Researcher: A tryptophan sits on a strand at this site on AaxB, a bacterial pyruvoyl-dependent arginine decarboxylase. How does our minibinder meet it?

Target sequence: MKITVSCGSGVAPTVVAAYDAALCAAGIGDQNLVCLSSVIPPGSHVELATPKFGDDEIGNRLYCVLARADATELEPDAWAALAWVQDNLGRGLFAETSATDEEAARLTAIESLHAMTQHRPDWRWSEPQVQTNGVTFAGTHACSVVVASYETIPWQQPPTR

Starting binder sequence: MKELKFGVFPGLSPEEIKEAAREIYEVLKEEGFEPILVSHTRPPNSKIIPIVAEATLNGKRRKFILNKEGKLREVSPEIVDPLDLLAAVDQ

Co-folded model of the target and the binder:
């Protein structure tokens, strides 16, 4: 399976609209998100890229792992972090978190991965990879996301006749 | 364009990153832009954090990156992926 990791930041007059703008910047704004827990299927390839979807995929279910952080006047800096590991068979784990600074977000995501890998002691883990993304409040709502995008699935099955 | 107190270096503190972001908003406003956002993205294994700003001038969306000398340099709006942003810091 191909899994793409992308980032997005957005600003808008409302929290929801800033989130939407961040999703659009990450390449997933026209999909309905189905958030997964953490597991990377065997044989998967994780790539840093903005995903591309056709017009026939608008509104499809997109399976993803999503880190989201919102910035406001009271908490002006928002960091999302997504960390992952894979073993020699391509199976693996994602860990997502958010924090008010990059170091806190990155280190917490790595700490989560270390704890999660202890439940899979027979897997030969790679070095952790971490992608972070942050945004700073500028007088309006702001949102930062890091997303791992799996597959899209339509709501209706194609006709089979 | 006016230099900032900070360039993008390895080991910038969280406070320095936040201060750089706020200063970028002010510099862009002073230059006649309407700032939209300041974002930061750190790819895996990078020691530096590219700092990106977006702003409008005459209805056109423009993108900037903070270089190592503390100057905002305009970059192509097409540069969006974290590794490409990291490469742009050195240009």
């Amino acid at each position: 399976m191909k899994i793409t990791v992308s980032c997005g930041s957005g600003v808008a007059p409302t929290v929801v609209a800033a989130y939407d703008a961040a999703l659009c910047a990450a390449g997933i704004g026209d999909q309905n998100l189905v958030c997964l827990s953490s597991v990377i299927p065997p044989g998967s390839h994780v790539e840093l890229a903005t995903p591309k979807f056709g017009d026939d995929e608008i509104g499809n279910r997109l399976y993803c792992v999503l880190a989201r952080a919102d910035a406001t006047e009271l908490e002006p800096d928002a960091w999302a972090a997504l960390a992952w590991v894979q073993d020699n068979l391509g199976r693996g784990l994602f860990a997502e978190t958010s924090a008010t600074d990059e170091e806190a977000a990155r280190l917490t995501a790595i700490e989560s991965l270390h704890a999660m890998t202890q439940h899979r002691p027979d897997w030969r883990w790679s070095e952790p990879q971490v992608q972070t993304n942050g945004v700073t409040f500028a007088g309006t709502h702001a949102c930062s996301v890091v997303v791992a995008s799996y597959e899209t699935i339509p709501w209706q099955q194609p006709p089979t006749r | 364009m006016k230099e900032l107190k900070f360039g993008v270096f390895p080991g910038l503190s969280p406070e320095e990153i936040k201060e750089a972001a706020r200063e970028i908003y002010e510099v862009l406003k002073e230059e006649g832009f309407e700032p939209i956002l300041v974002s930061h993205t750190r790819p895996p294994n990078s020691k530096i954090i590219p700092i990106v700003a977006e702003a409008t001038l005459n209805g056109k969306r423009r993108k900037f990156i903070l270089n190592k000398e503390g100057k905002l340099r305009e970059v192509s709006p097409e540069i969006v992926d974290p590794l490409d942003l990291l490469a742009a810091v050195d240009q």

Modeller: All structures and binding outcomes here are computed predictions, not measurements. That tryptophan is the target's W79, and binder H40 and I49 rest against it. The binder's first strand pairs with the target backbone at T132, G134 and T136. Its first helix reaches target D77, and its far end lies by target L48 and T50.

Researcher: What does L37F do on that binder strand?

Modeller: It is predicted to bind far more weakly, so the starting design stays. Phenylalanine touches target S9 and V11 just as leucine does. The rigid ring may fit less well, but the contacts leave the drop unexplained.

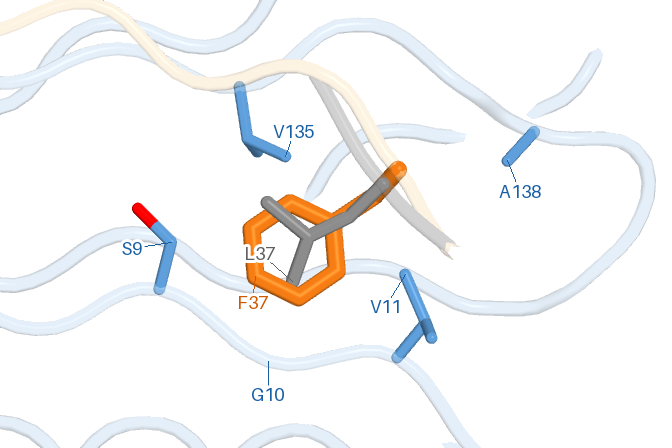
L37F near target S9, G10 and V11, with the old side chain gray, the new one orange and target residues blue. Only one of the repeated predictions is pictured each time, with dashes for its possible hydrogen bonds; the text follows the consensus of the predictions, so the two can differ.

Researcher: And K18M/T41G/P82R?

Modeller: That variant underperforms badly in silico and is dropped. Glycine gives up the hydrogen bonds from binder T41 to target Q131 and the T132 backbone, and may loosen the strand. M18 offers no charge to target D77, while R82 adds a hydrogen bond to target N133. No edit can be blamed alone.

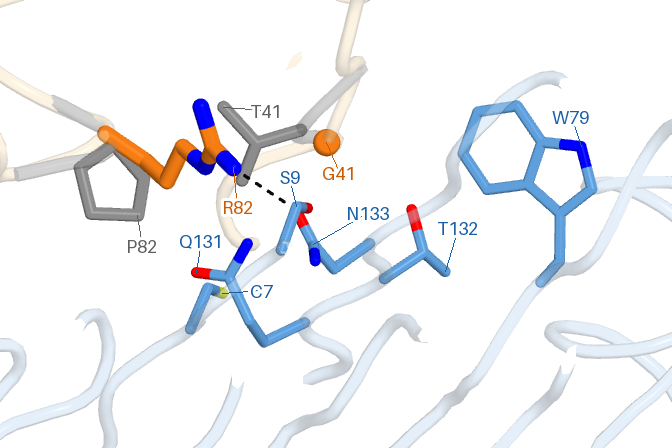
T41G and P82R near target Q131, T132 and N133.

Researcher: How about P14E/K18R/P44A?

Modeller: It is predicted to be strongly deleterious, with no reliable placement of the binder, so I can only infer why. Alanine would shrink the loop residue lying against target L48, W84, Q129 and V130, and E14 would bring an acid near target D101. We keep the start.

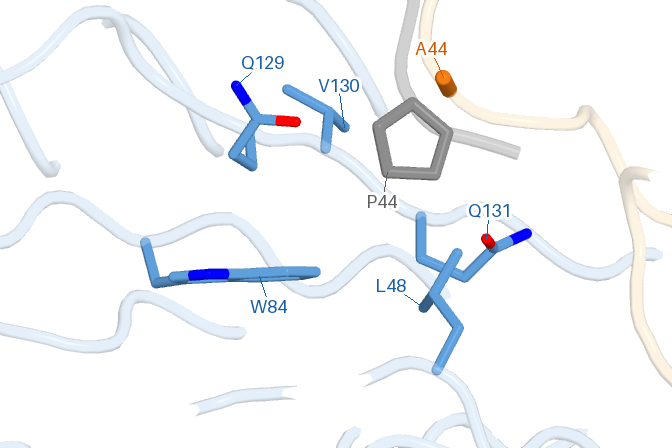
P44A near target L48, W84, Q129 and V130.

Researcher: What about I17F, in the first helix?

Modeller: Predicted binding is much weaker, and the edit is discarded. Isoleucine grazes target W79, but phenylalanine finds no lasting partner. Binder I49 also leaves W79, and H40 loses its hydrogen bond to target T136, suggesting that the ring disturbs its neighbours.

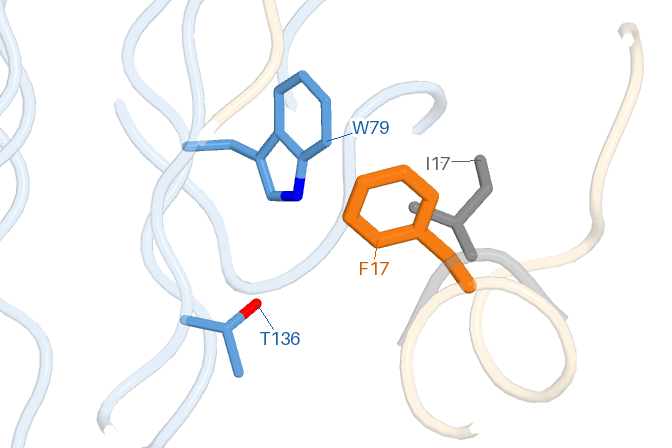
I17F near target W79 and T136.

Researcher: How does P44E/L83F compare?

Modeller: It underperforms the start in silico, so it goes no further. Glutamate keeps only L48 of the proline's target partners, and binder N45 loses its hydrogen bond to target Q129. F83 meets L48 as leucine does. A charge may suit this largely nonpolar patch poorly, though the edits are not separated.

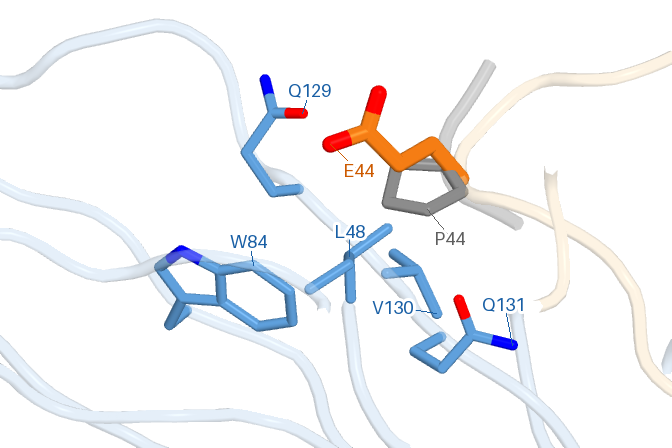
P44E near target L48, W84, Q129 and V130.

Researcher: And P14K alone?

Modeller: It is predicted to be neutral, and proline stays. Lysine keeps the contact with target D101 and adds a salt bridge. Such pairs compete with water, which may be why this one brings no clear gain.

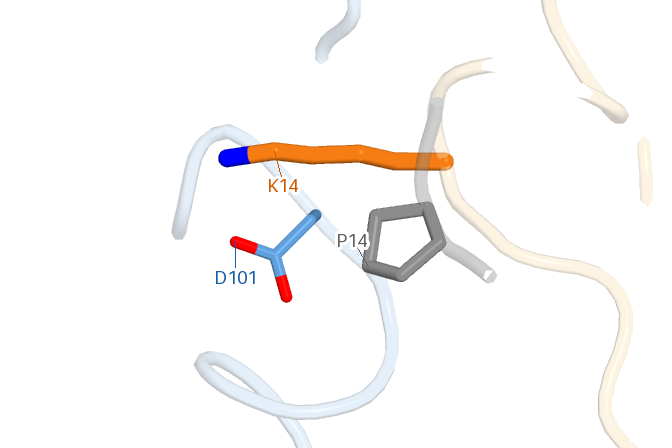
P14K beside target D101.

Researcher: What happens with I17V/L37A/S39F?

Modeller: The variant is predicted to bind more weakly and is set aside. F39 covers target S9, V11 and V135, but A37 only brushes the surface and V17 has no stable contact. Further along, binder P44 slips off target W84, Q129 and V130, so moving the bulk may shift the strand.

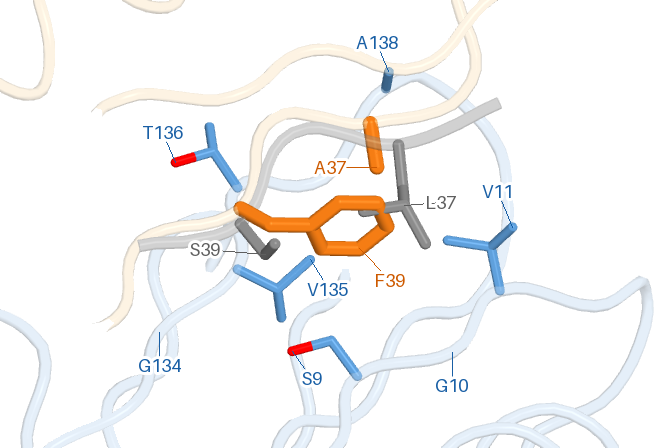
S39F and L37A near target S9, V11 and V135.

Researcher: What of K18R/V80T/D81N?

Modeller: It outperforms the start in silico and becomes the best design so far. R18 forms a salt bridge with target D77, where lysine only made contact. T80's hydroxyl takes over the hydrogen bond to target T50 from binder D81, and N81 bonds to the target's L48 backbone, its amide able to donate where aspartate cannot. Binder Y25 loses its bond to the target's T136 backbone. The credit belongs to the set.

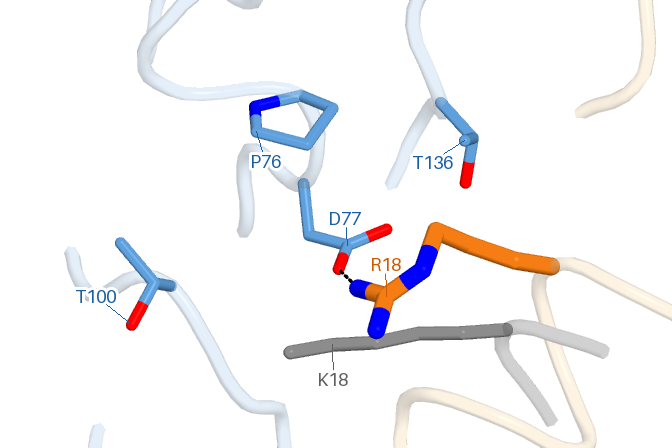
K18R near target D77 and T136.

Researcher: Building on that, L37Y/S39H/P44Y?

Modeller: The combination is predicted to be deleterious and is not kept. Y37 and H39 hydrogen-bond to target S9, and Y44 pairs with the target's V130 backbone. However, binder N45 loses target Q129 and I49 loses target W79. The larger rings may win new bonds at the expense of the existing fit.

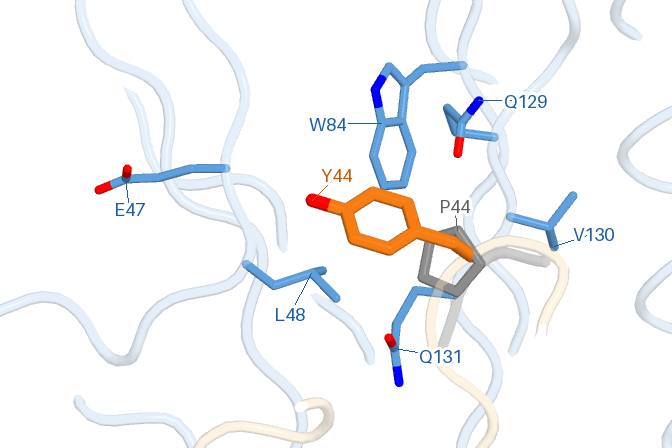
P44Y near target L48, W84, Q129 and V130.

Researcher: And R18N/R42E/N81L?

Modeller: It underperforms severely in silico, yielding no trustworthy pose, and is dropped. The edits remove the charges that pair binder R18 with target D77 and binder R42 with target E102, along with N81's hydrogen-bonding amide. E42 could also repel E102, despite target R106 nearby, but that is inference.

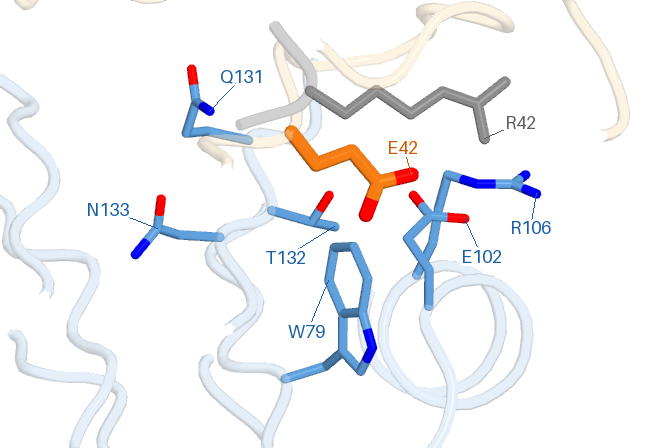
R42E, laid onto the earlier design's pose, near target E102 and R106.

Researcher: What does I24V/H40K give?

Modeller: It is predicted to bind more tightly, making it the best design so far. Like histidine, K40 lies on target W79 and pairs with the G134 backbone, but it also reaches D77 for a salt bridge and hydrogen-bonds to T136. Binder position 24 has no consistent target contact either way, though an indirect contribution is possible.

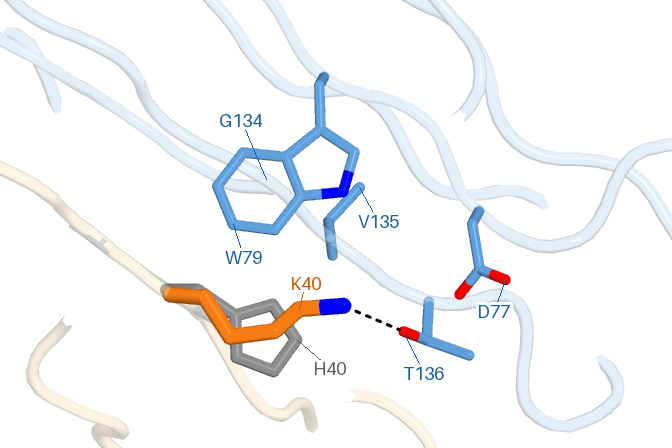
H40K near target D77, W79, G134 and T136.

Researcher: And P50V, in the binder's second strand?

Modeller: The edit is predicted to be beneficial and is carried forward. Neither residue holds a contact with the target. Binder T41 switches its hydrogen bonding from target N133 to Q131 and the T132 backbone, while binder S39 lets go of target S9. Valine suits strands better than proline, so it may help through the binder's own fold.

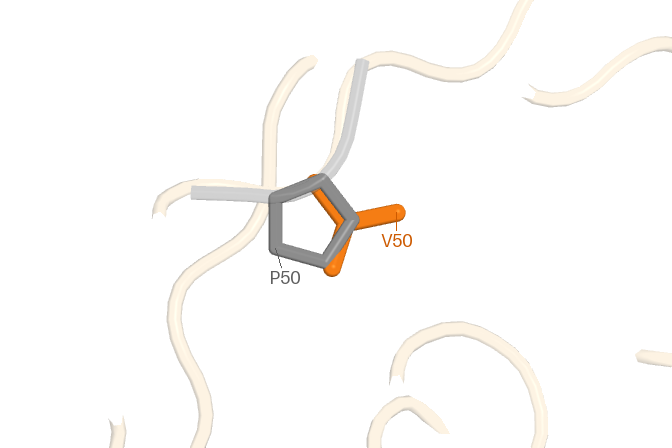
P50V, with no target residue close enough to be drawn.

Researcher: What about K40M?

Modeller: Predicted binding is essentially unchanged, and lysine stays. Methionine loses the salt bridge to target D77 and the bond to T136, yet keeps the packing on W79 and V135 and the backbone pairing with G134. That suggests a long, flexible side chain serves here with or without charge.

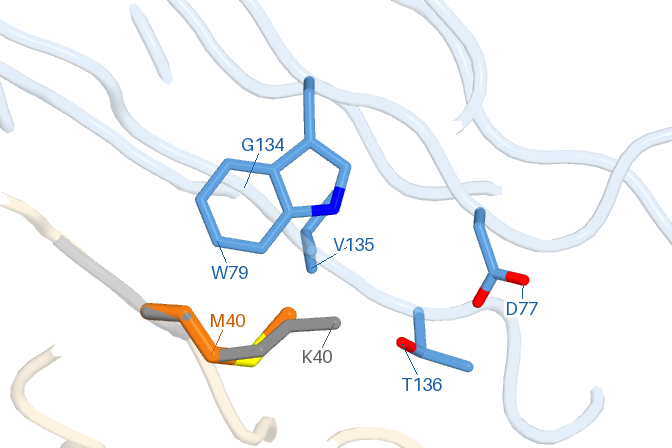
K40M near target D77, W79 and V135.

Researcher: How does P43S/T80L/N81S fare?

Modeller: It underperforms the best design so far in silico, so we leave it. Leucine cannot make T80's hydrogen bond to target T50, and the shorter S81 touches target A49 instead of bonding to the L48 backbone. Binder position 43 remains marginal to the interface. The lost bonds are a plausible cause.

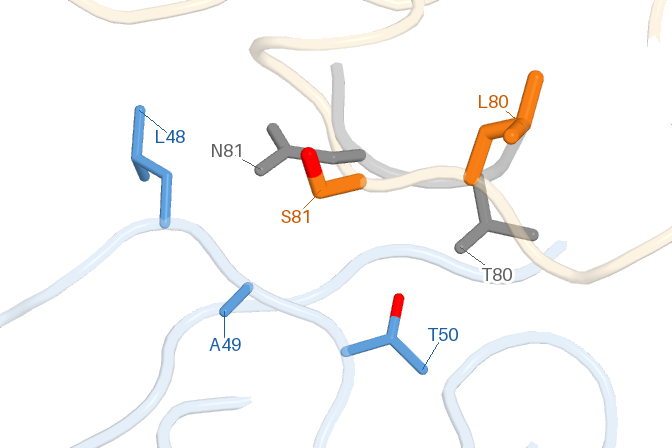
N81S and T80L near target L48, A49 and T50.

Researcher: And L37Q/P43Y/I49V?

Modeller: Weaker binding is predicted, and these edits are not adopted. Q37 bonds to the target's S9 backbone and Y43 leans on target Q131, but the smaller V49 hardly reaches target W79 and E102. Binder T41 also trades its bonds to target Q131 and T132 for N133. The gains apparently fail to offset the losses.

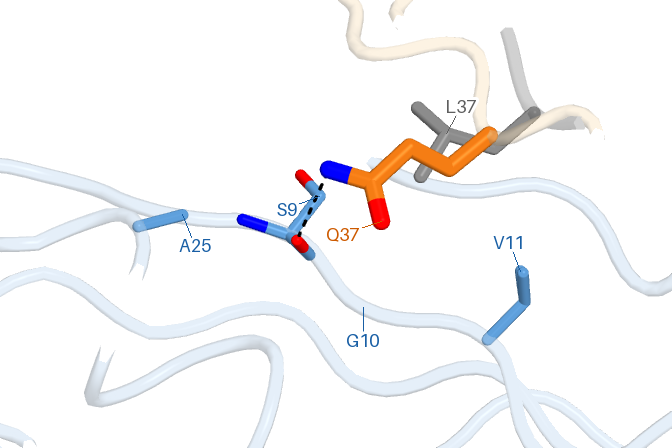
L37Q near target S9, G10 and V11.

Researcher: What about R18K/I36V/K40N?

Modeller: It is predicted to be deleterious and is discarded. K18 keeps the salt bridge to target D77, and V36 loses only a glancing touch on target V11. N40 retains target W79 and G134 but loses D77, V135 and T136. Since methionine does without the side-chain polar bonds, asparagine's reduced packing is a likelier suspect, though it is not isolated.

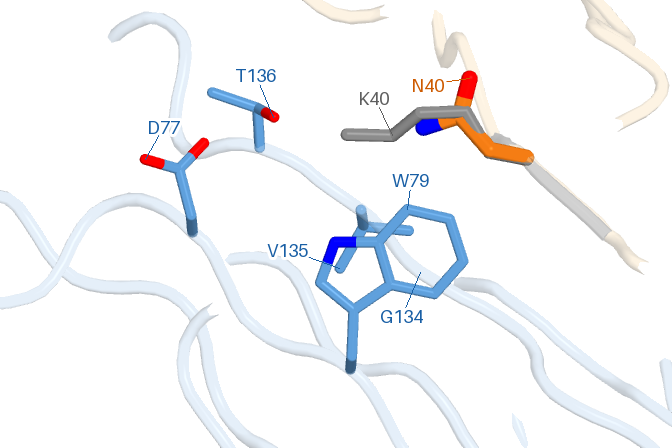
K40N near target D77, W79, V135 and T136.

Researcher: Which design comes out best overall?

Modeller: The one carrying K18R/I24V/H40K/P50V/V80T/D81N. It is predicted to bind far more tightly than the start, with a confidently modelled interface.

Final binder sequence: MKELKFGVFPGLSPEEIREAAREVYEVLKEEGFEPILVSKTRPPNSKIIVIVAEATLNGKRRKFILNKEGKLREVSPEITNPLDLLAAVDQ

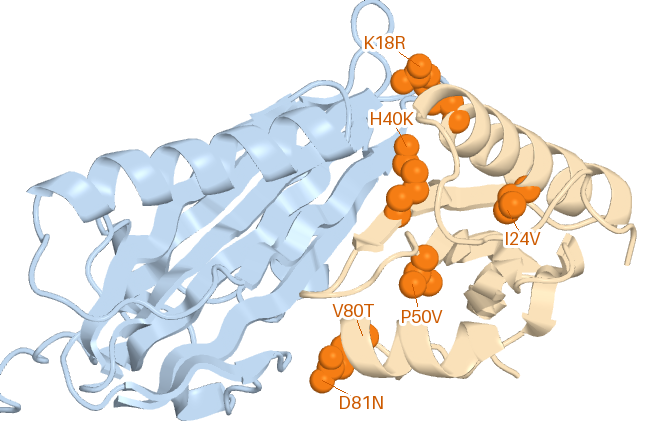
The final complex, with the target pale blue, the binder pale orange and side chains that differ from the start as orange spheres.

Researcher: So what does this target want from a binder?

Modeller: The predictions favor a strand paired with the target's T132 and G134 backbone. Along it, they favor leucine at binder 37 against target S9 and V11, lysine or methionine at 40 across target W79, threonine at 41 bonding to target Q131, and arginine at 42 facing target E102. Valine at binder 50 is preferred to proline, probably as structural support.

Around that strand, they favor a positive residue at binder 18 for target D77, proline at 44 against target L48 and W84, isoleucine at 49 on target W79, and small hydrogen-bonding residues, T80 and N81, for target T50 and the L48 backbone. Many of these preferences rest on combined edits and are tentative.

The predictions argue against phenylalanine at binder 17 or 37 and, less directly, against glycine at 41, an acid at 42, a short polar residue at 40 or replacing P44. An extra salt bridge or hydrogen bond is not enough by itself to improve predicted binding, especially if existing packing is lost.